Scientist: The target is the peptidase M48 domain-containing protein from Kribbella jiaozuonensis.

Target sequence: MKEQHGRWIRGPGQNQIELAPALVADPVALIAIYAHEVGHELLLGSDRISLTRRPDHEPLTDLITVFYGLGIFTANAAYERRPRPNGRGKQPMARGYLREAALAEALAYYALLRGERRPDWDRHLDPPVRRGMRNQLAILHR

Starting minibinder: MLTPKEKQKIIKEENPELAKQQDKFNKELAKADDDDDGFGFKSKKLRKIALRFLNLLKKKTKVKIV

Modelled complex:
């Protein structure tokens, strides 16, 4: 389990999302984690899909954030943009539940479903995930 | 085992304005320029749009900082 900065809580008349105060100082993480918890609301709160018995529900929740349009936040927050707390190397999977290649693939499918062959927004992705997404999207368009 | 099409369908059924809000967000991302250091997340406008988007998607779920 990644470091827990947010929670989605089922309630009797109203569900709740709790966000850690530390996120106020990290806007990219704030939006990515908030998006993750909204993903729980979309999947679990409506009872449309019975995901409470799925062992993979956290990665699925991160994938849903890509498909509702905030995947740039999810991808950049998950891929290390900051040094590790000990000052050494990058922080792999420091936030979120998906590897970089899975995020790149999801972003490519998102672009494909929107009919976007060369989306302008991909320039905002960190370089490794951007390259992976562009490669996957080119394959999907062949 | 949700396919990309199934993921999109769930989101669209829960939020009929989804496509409009996705287009607005992507349009603002395309405009975000160098004064955001190559990444629009620092832009106050982009953060406001993303937060508004999330507030629409969460519907009546209560959000608090704890």
């Amino acid at each position: 389990m990644k470091e827990q900065h947010g929670r989605w809580i089922r309630g009797p008349g109203q569900n709740q999302i709790e966000l850690a105060p530390a996120l106020v100082a990290d806007p990219v993480a704030l939006i990515a984690i908030y998006a993750h918890e909204v993903g729980h609301e979309l999947l679990l709160g409506s009872d449309r899909i019975s995901l409470t018995r799925r062992p993979d529900h956290e990665p699925l929740t991160d994938l849903i954030t890509v498909f509702y349009g905030l995947g740039i936040f999810t991808a950049n927050a998950a891929y290390e943009r900051r040094p590790r707390p000990n000052g050494r190397g990058k922080q792999p999977m420091a936030r979120g539940y998906l590897r970089e290649a899975a995020l790149a693939e999801a972003l490519a499918y998102y672009a494909l479903l929107r009919g976007e062959r060369r989306p302008d927004w991909d320039r905002h992705l960190d370089p490794p995930v951007r390259r992976g997404m562009r490669n996957q999207l080119a394959i999907l368009h062949r | 085992m949700l396919t990309p099409k199934e993921k999109q369908k769930i989101i669209k059924e829960e939020n009929p304005e989804l496509a409009k809000q996705q287009d607005k967000f992507n349009k603002e991302l395309a405009k975000a320029d160098d004064d955001d250091d190559g990444f629009g997340f620092k832009s106050k406008k982009l953060r406001k749009i993303a937060l508004r988007f999330l507030n629409l998607l969460k519907k009546k779920t209560k959000v608090k900082i704890v």

Colleague: Every structure and binding outcome here is a computational prediction, not a measurement.

Scientist: Binder Glu14 touches target Leu42 and forms a salt bridge with Arg48. Would Glu14 to Asp beat the starting design?

Colleague: Most likely, yes, by the prediction. Asp keeps both contacts, so they don't explain the gain. This mutant becomes the incumbent.

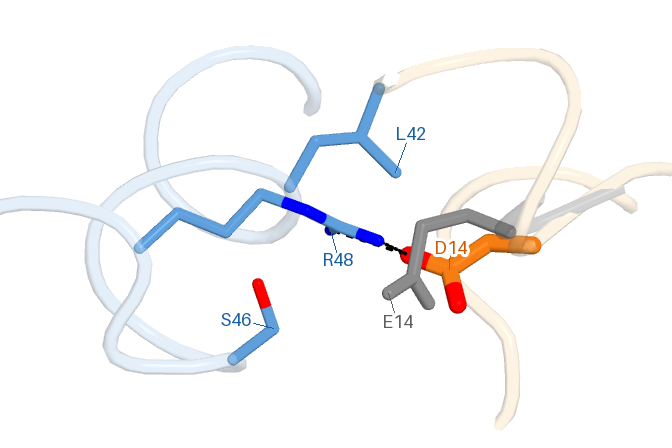
Binder Glu14 to Asp near target Leu42, Ser46 and Arg48, with the old side chain gray, the new orange and the target blue. These views use one predicted model apiece and draw its polar contacts as dashes; the text goes by what most predictions agree on, which may be fewer bonds.

Scientist: Binder Ile10 rests on target Leu43 and Arg48, Asp14 pairs with that arginine, and Ala50 meets target Ile31 and Phe73. Do Ile10 to Arg, Asp14 to Gln and Ala50 to Phe weaken or strengthen the predicted association?

Colleague: They are predicted to weaken it greatly. No reliable pose emerges, so repulsion from target Arg48 and crowding by the new ring are only guesses.

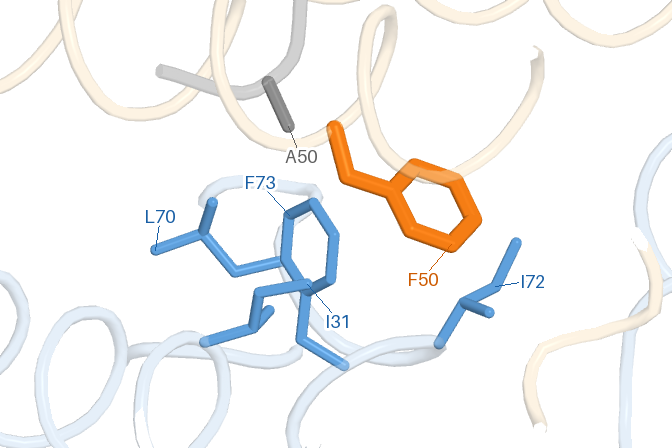
Binder Ala50 to Phe near target Ile31, Leu70, Ile72 and Phe73.

Scientist: Binder Lys44 has no stable partner, while Thr61 lies along target Asn15 through Ile17 and hydrogen-bonds to Glu41. Verdict on Lys44 to Pro and Thr61 to Val, with Ile10 to Lys?

Colleague: Very detrimental, as modelled. Val61 loses the hydrogen bond, and neither Lys10 nor Pro44 holds a contact. A positive charge near target Arg48 may dislodge the first helix.

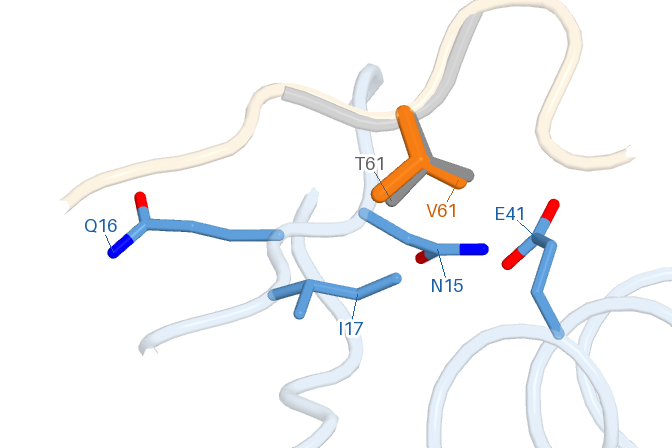
Binder Thr61 to Val near target Asn15, Gln16, Ile17 and Glu41.

Scientist: In that helix, Lys7 lies against target Leu60, Leu63, Ile64 and Phe67, and Gln8 grazes target Phe67 and Leu113. Should we expect improvement from Lys7 to Phe, Gln8 to Met and Asp14 to Glu?

Colleague: Yes, improvement is expected, and all three carry forward. Phe7 covers the same patch, Met8 settles on target Phe67, and Glu14 keeps the salt bridge while touching target Ser46. Nonpolar side chains plausibly suit the greasy patch, though no mutation is isolated.

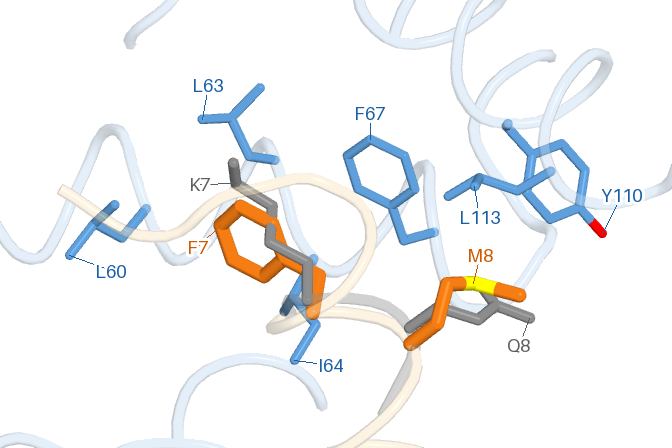
Binder Lys7 to Phe and Gln8 to Met near target Leu60, Leu63, Ile64 and Phe67.

Scientist: The binder's strand pairs its backbone with target Asn15, Ile17 and Leu19 through Lys62 and Lys64, just after Thr61. Binder Asp34 brushes target Arg123 and His124. Is weaker binding expected from Asp34 to Gln, Thr61 to Asn, Lys62 to Tyr and Lys64 to Leu?

Colleague: Yes, much weaker binding is predicted. The strand moves, taking Tyr62 toward target Leu42 and Tyr68, and Leu64 onto target Ile64. Losing the backbone pairing probably explains the drop.

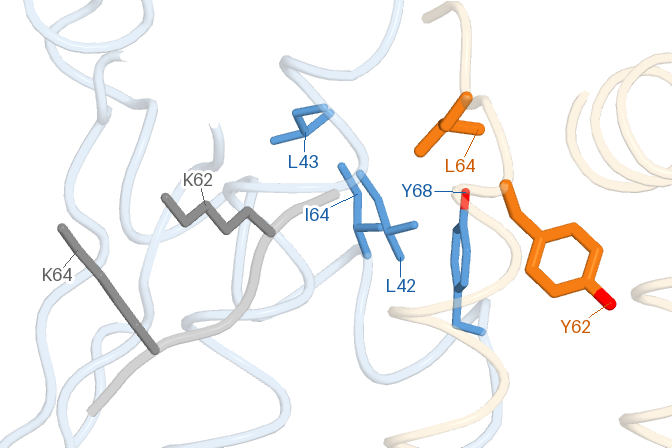
Binder Lys64 to Leu and Lys62 to Tyr near target Leu42, Ile64 and Tyr68, with the old binder overlaid on the new pose.

Scientist: Binder Asn26 hydrogen-bonds to target Tyr110 and touches Trp121, while binder Leu46 meets target His124. After Asn26 to Asp and Leu46 to Gln, plus Phe7 to Leu and Lys64 to Asn, is the binder expected to attach better?

Colleague: No, it is predicted to attach less well. Leu7 and Asn64 preserve the packing and pairing, and Gln46 hydrogen-bonds to target His124. Asp26 trades its partners for a salt bridge to target Arg114, but nearby Glu116 may repel it.

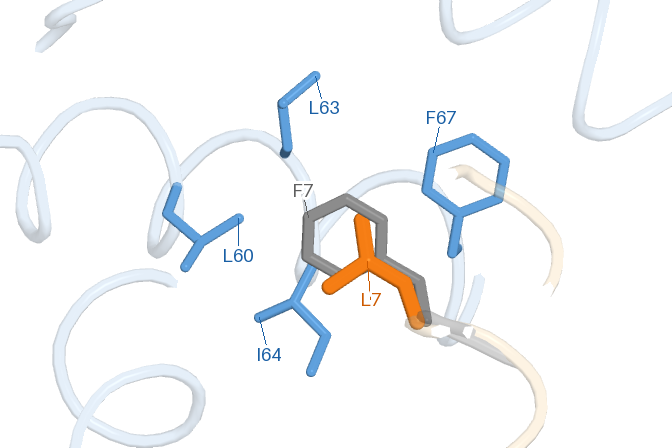
Binder Phe7 to Leu near target Leu60, Leu63, Ile64 and Phe67.

Scientist: Binder Ile11 sits on target Ile64, Phe67 and Tyr68, Leu29 on target Phe73 and Trp121, and Leu57 on target Tyr68. Would Ile11 to Glu, Leu29 to Arg and Leu57 to Tyr beat the incumbent?

Colleague: Probably not; they are predicted to fall far short. Glu11 turns to target Arg48, Arg29 bonds to target Tyr110 but approaches positive Arg114, and Tyr57 shifts to target Val38 and Leu42. Charges likely suit these aromatic surfaces poorly.

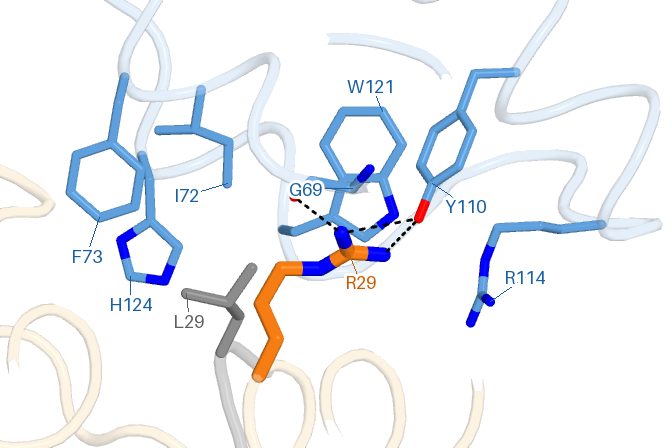
Binder Leu29 to Arg near target Gly69, Tyr110, Arg114 and Trp121.

Scientist: Does Phe7 to Leu alone, on the patch around target Phe67, weaken or strengthen the modelled association?

Colleague: Neither, in the prediction, so Phe stays. Leu reaches the same residues, suggesting that the earlier decline involving Leu7 arose from the accompanying mutations.

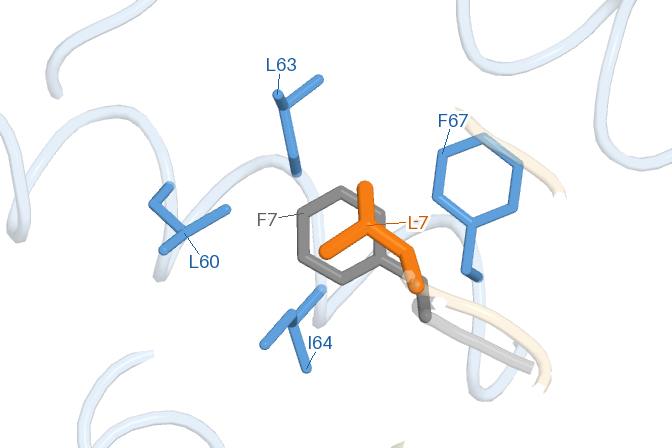
Binder Phe7 to Leu alone, beside target Leu60, Leu63, Ile64 and Phe67.

Scientist: Binder Val63, in the strand, touches target Ile17 and Tyr34. Verdict on Val63 to Ala?

Colleague: Neutral, as computed, and Val stays. Ala reaches both partners, so the extra methyl groups seem dispensable.

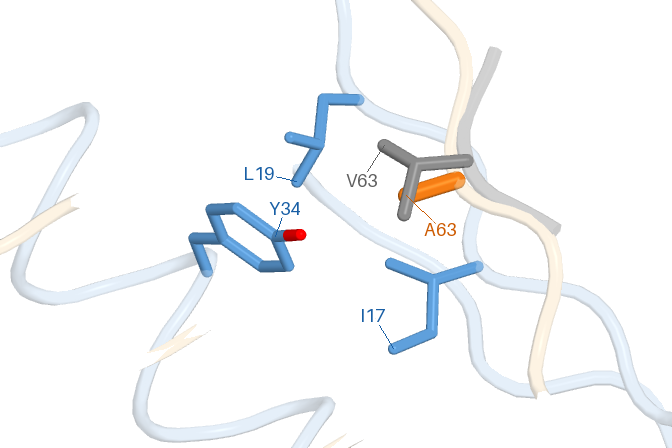
Binder Val63 to Ala near target Ile17, Leu19 and Tyr34.

Scientist: Binder Phe53 covers target Tyr68 through Leu70, while Lys62 and Val66 touch target Gln14 and Glu18 respectively. Should we expect improvement from Ile10 to Trp, Phe53 to Tyr, Lys62 to Leu and Val66 to Met?

Colleague: No, expect a decline. The strand stays paired and Tyr53 bonds to target Tyr68's backbone. However, Trp10 moves onto target Leu42, Ile49 and Ile64, and binder Glu13 loses its salt bridge to target Arg48. The bulky ring may displace the helix.

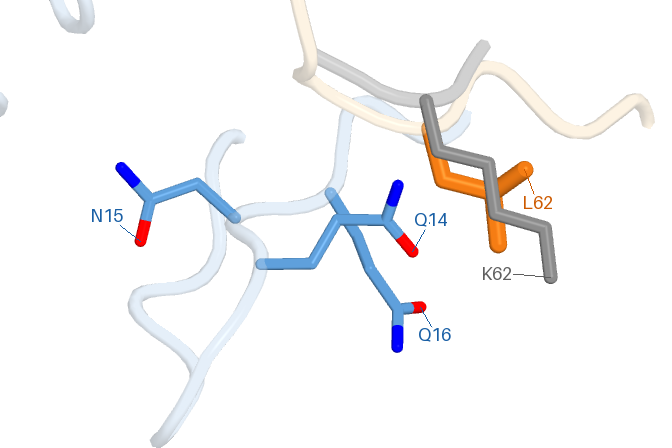
Binder Lys62 to Leu near target Gln14, Asn15 and Gln16.

Scientist: Binder Phe41, in a loop, meets target Ile72, Phe73 and Asn76. Would weaker binding be expected from Phe41 to Leu, with Phe7 to Ser and Phe53 to Ser?

Colleague: No, comparable binding is predicted, and the incumbent stays. Ser7 retains only target Phe67, Ser53 disengages, and Leu41 touches target Val28, Ile72 and Phe73. Binder Phe25 gains packing on the latter two, perhaps compensating.

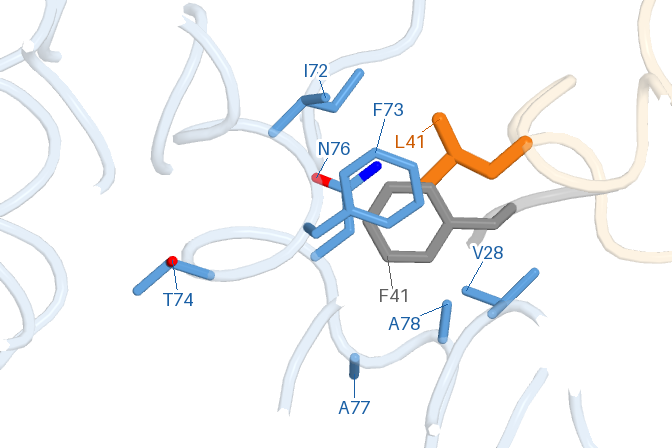
Binder Phe41 to Leu near target Val28, Ile72, Phe73 and Asn76.

Scientist: Binder Leu54, in the third helix, nestles among target Ile31, Tyr34, Ala35, Val38 and Leu70. After Leu54 to Phe, is the binder predicted to attach better?

Colleague: No, it is modelled to attach less well. Phe keeps only target Ile31 and Tyr34, and binder Leu51 and Leu57 lose contacts too. The ring is probably too large for this pocket.

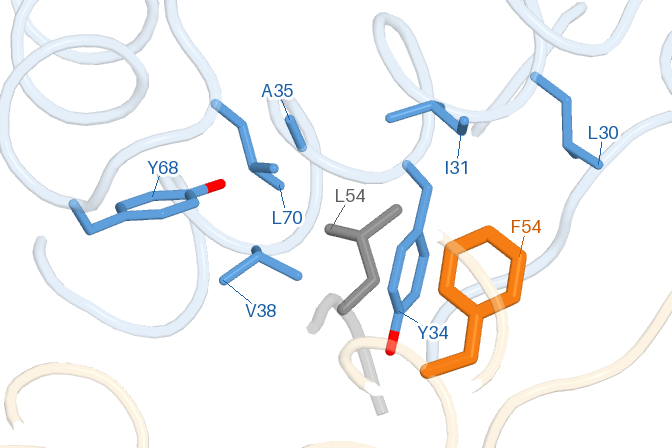
Binder Leu54 to Phe near target Ile31, Tyr34, Ala35, Val38 and Leu70.

Scientist: Binder Asp23 forms a salt bridge with target Arg114, and Lys60's backbone bonds to target Gln14. Would Asp23 to Asn and Lys60 to Ile, with Ile10 to Ala and Glu14 to Asp, beat the incumbent?

Colleague: Probably not; predicted binding is far worse. Asp14 keeps its salt bridge, but Asn23 makes only a hydrogen bond, Ile60 lets go, and Ala10 merely skims target Arg48. Binder Ile11 also leaves target Phe67 and Tyr68, so poorer helix packing may contribute.

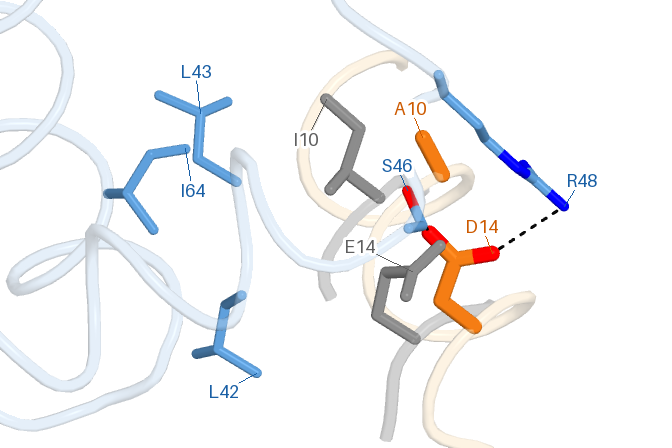
Binder Glu14 to Asp and Ile10 to Ala near target Leu43, Ser46 and Arg48.

Scientist: Binder Glu13 and Glu14 both pair with target Arg48, while Arg47 lies on target Pro27 and Ile31. Do Glu13 to Gln, Glu14 to Asp and Arg47 to Trp weaken or strengthen the computed association?

Colleague: Neither, by the prediction, so none is kept. Both salt bridges go, but Gln13 hydrogen-bonds to target Arg48 and Trp47 adds target Leu30, possibly offsetting that.

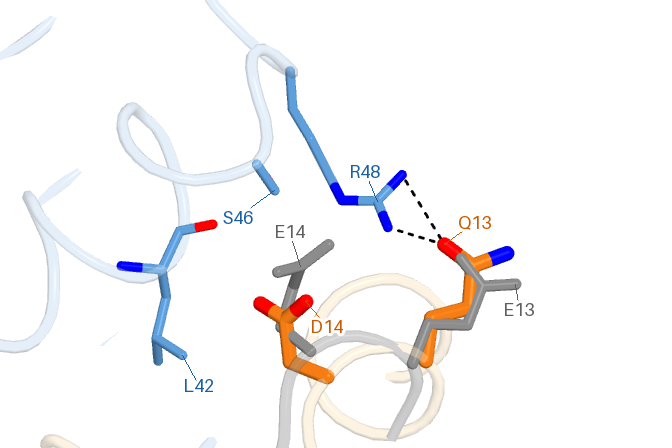
Binder Glu14 to Asp and Glu13 to Gln near target Leu42, Ser46 and Arg48.

Scientist: Binder Leu51 touches target Ile31 and Tyr34, Leu56 has no lasting partner, and Lys60 and Lys64 meet target Gln14 and Glu18 respectively. Verdict on Leu51 to Phe, Leu56 to Ala, Lys60 to Gly and Lys64 to Ile?

Colleague: Beneficial, as predicted, and all four carry forward. Phe51 adds target Leu30, binder Ile64 adds target Gln16, Gly60 keeps its backbone bond, and Ala56 stays clear. Broader packing and isoleucine's preference for strands may both help, but the credit cannot be divided.

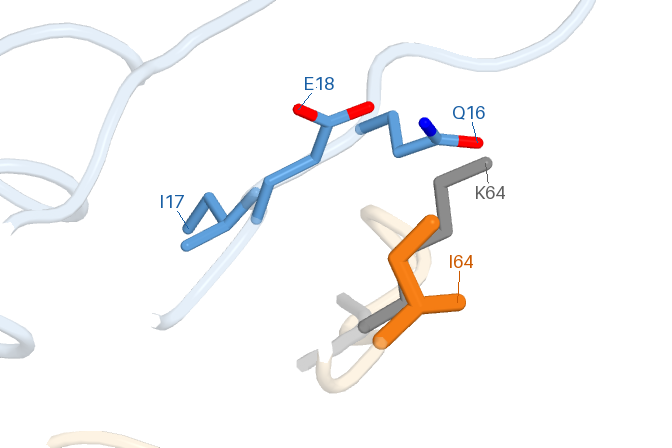
Binder Lys64 to Ile near target Gln16, Ile17 and Glu18.

Scientist: Binder Leu18 meets target Tyr68, Leu29 meets target Trp121 and His124, and Lys31 grazes target Arg123. Should we expect improvement from Leu18 to Asn, Leu29 to Ala, Lys31 to Ile and Arg47 to Ile?

Colleague: No, expect no meaningful change. Asn18 adds a bond to target Tyr68's backbone, Ala29 still reaches target Trp121, and both isoleucines retain their predecessors' contacts. Keeping most partners likely explains the tie.

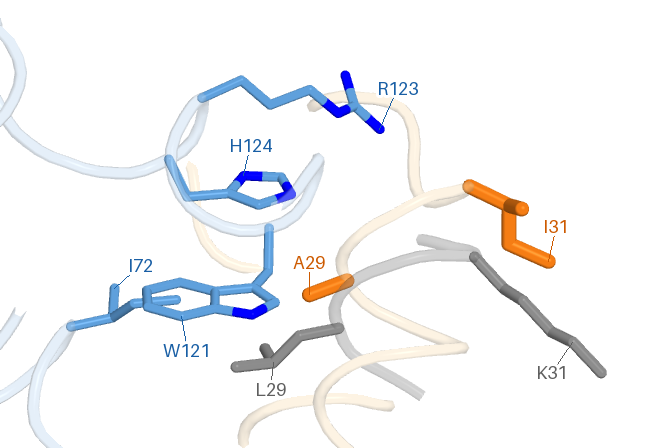
Binder Leu29 to Ala and Lys31 to Ile near target Trp121, Arg123 and His124.

Scientist: Which design is best overall?

Colleague: The one carrying Phe7, Met8, Phe51, Ala56, Gly60 and Ile64, which is predicted to bind far better than the start.

Final sequence: MLTPKEFMKIIKEENPELAKQQDKFNKELAKADDDDDGFGFKSKKLRKIAFRFLNALKKGTKVIIV

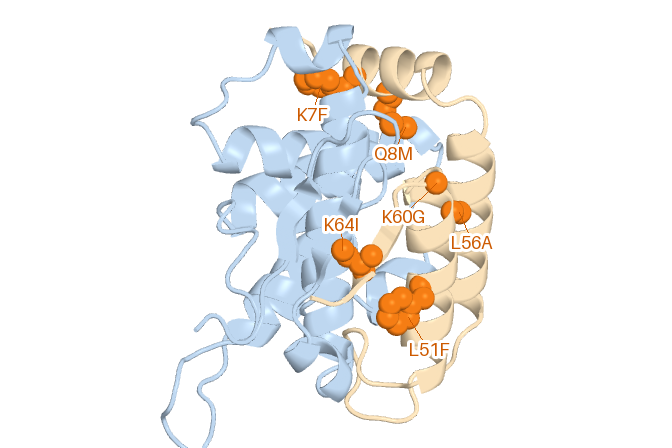
The final complex, with the target pale blue, the binder pale orange and side chains that differ from the start as orange spheres.

Scientist: What does this target want from a binder?

Colleague: The predictions favor nonpolar helix faces plus a strand, binder residues 62 to 66, whose backbone pairs with target Asn15, Ile17 and Leu19. Single mutations show that binder position 54 prefers Leu to Phe, whereas 7 tolerates Leu and 63 tolerates Ala.

Less certainly, combined mutations favor binder Ile10 and Ile11, Met8 on target Phe67, Phe51 beside target Leu30, and Ile at binder position 64. They also favor keeping binder Asp23, Asn26 and Thr61 as polar partners for target Arg114, Tyr110 and Glu41 respectively.

They disfavor unpairing the strand, placing charges on aromatic patches or beside like charges, and replacing binder Ile10: every mutant that changes it fares worse, though none changes it alone.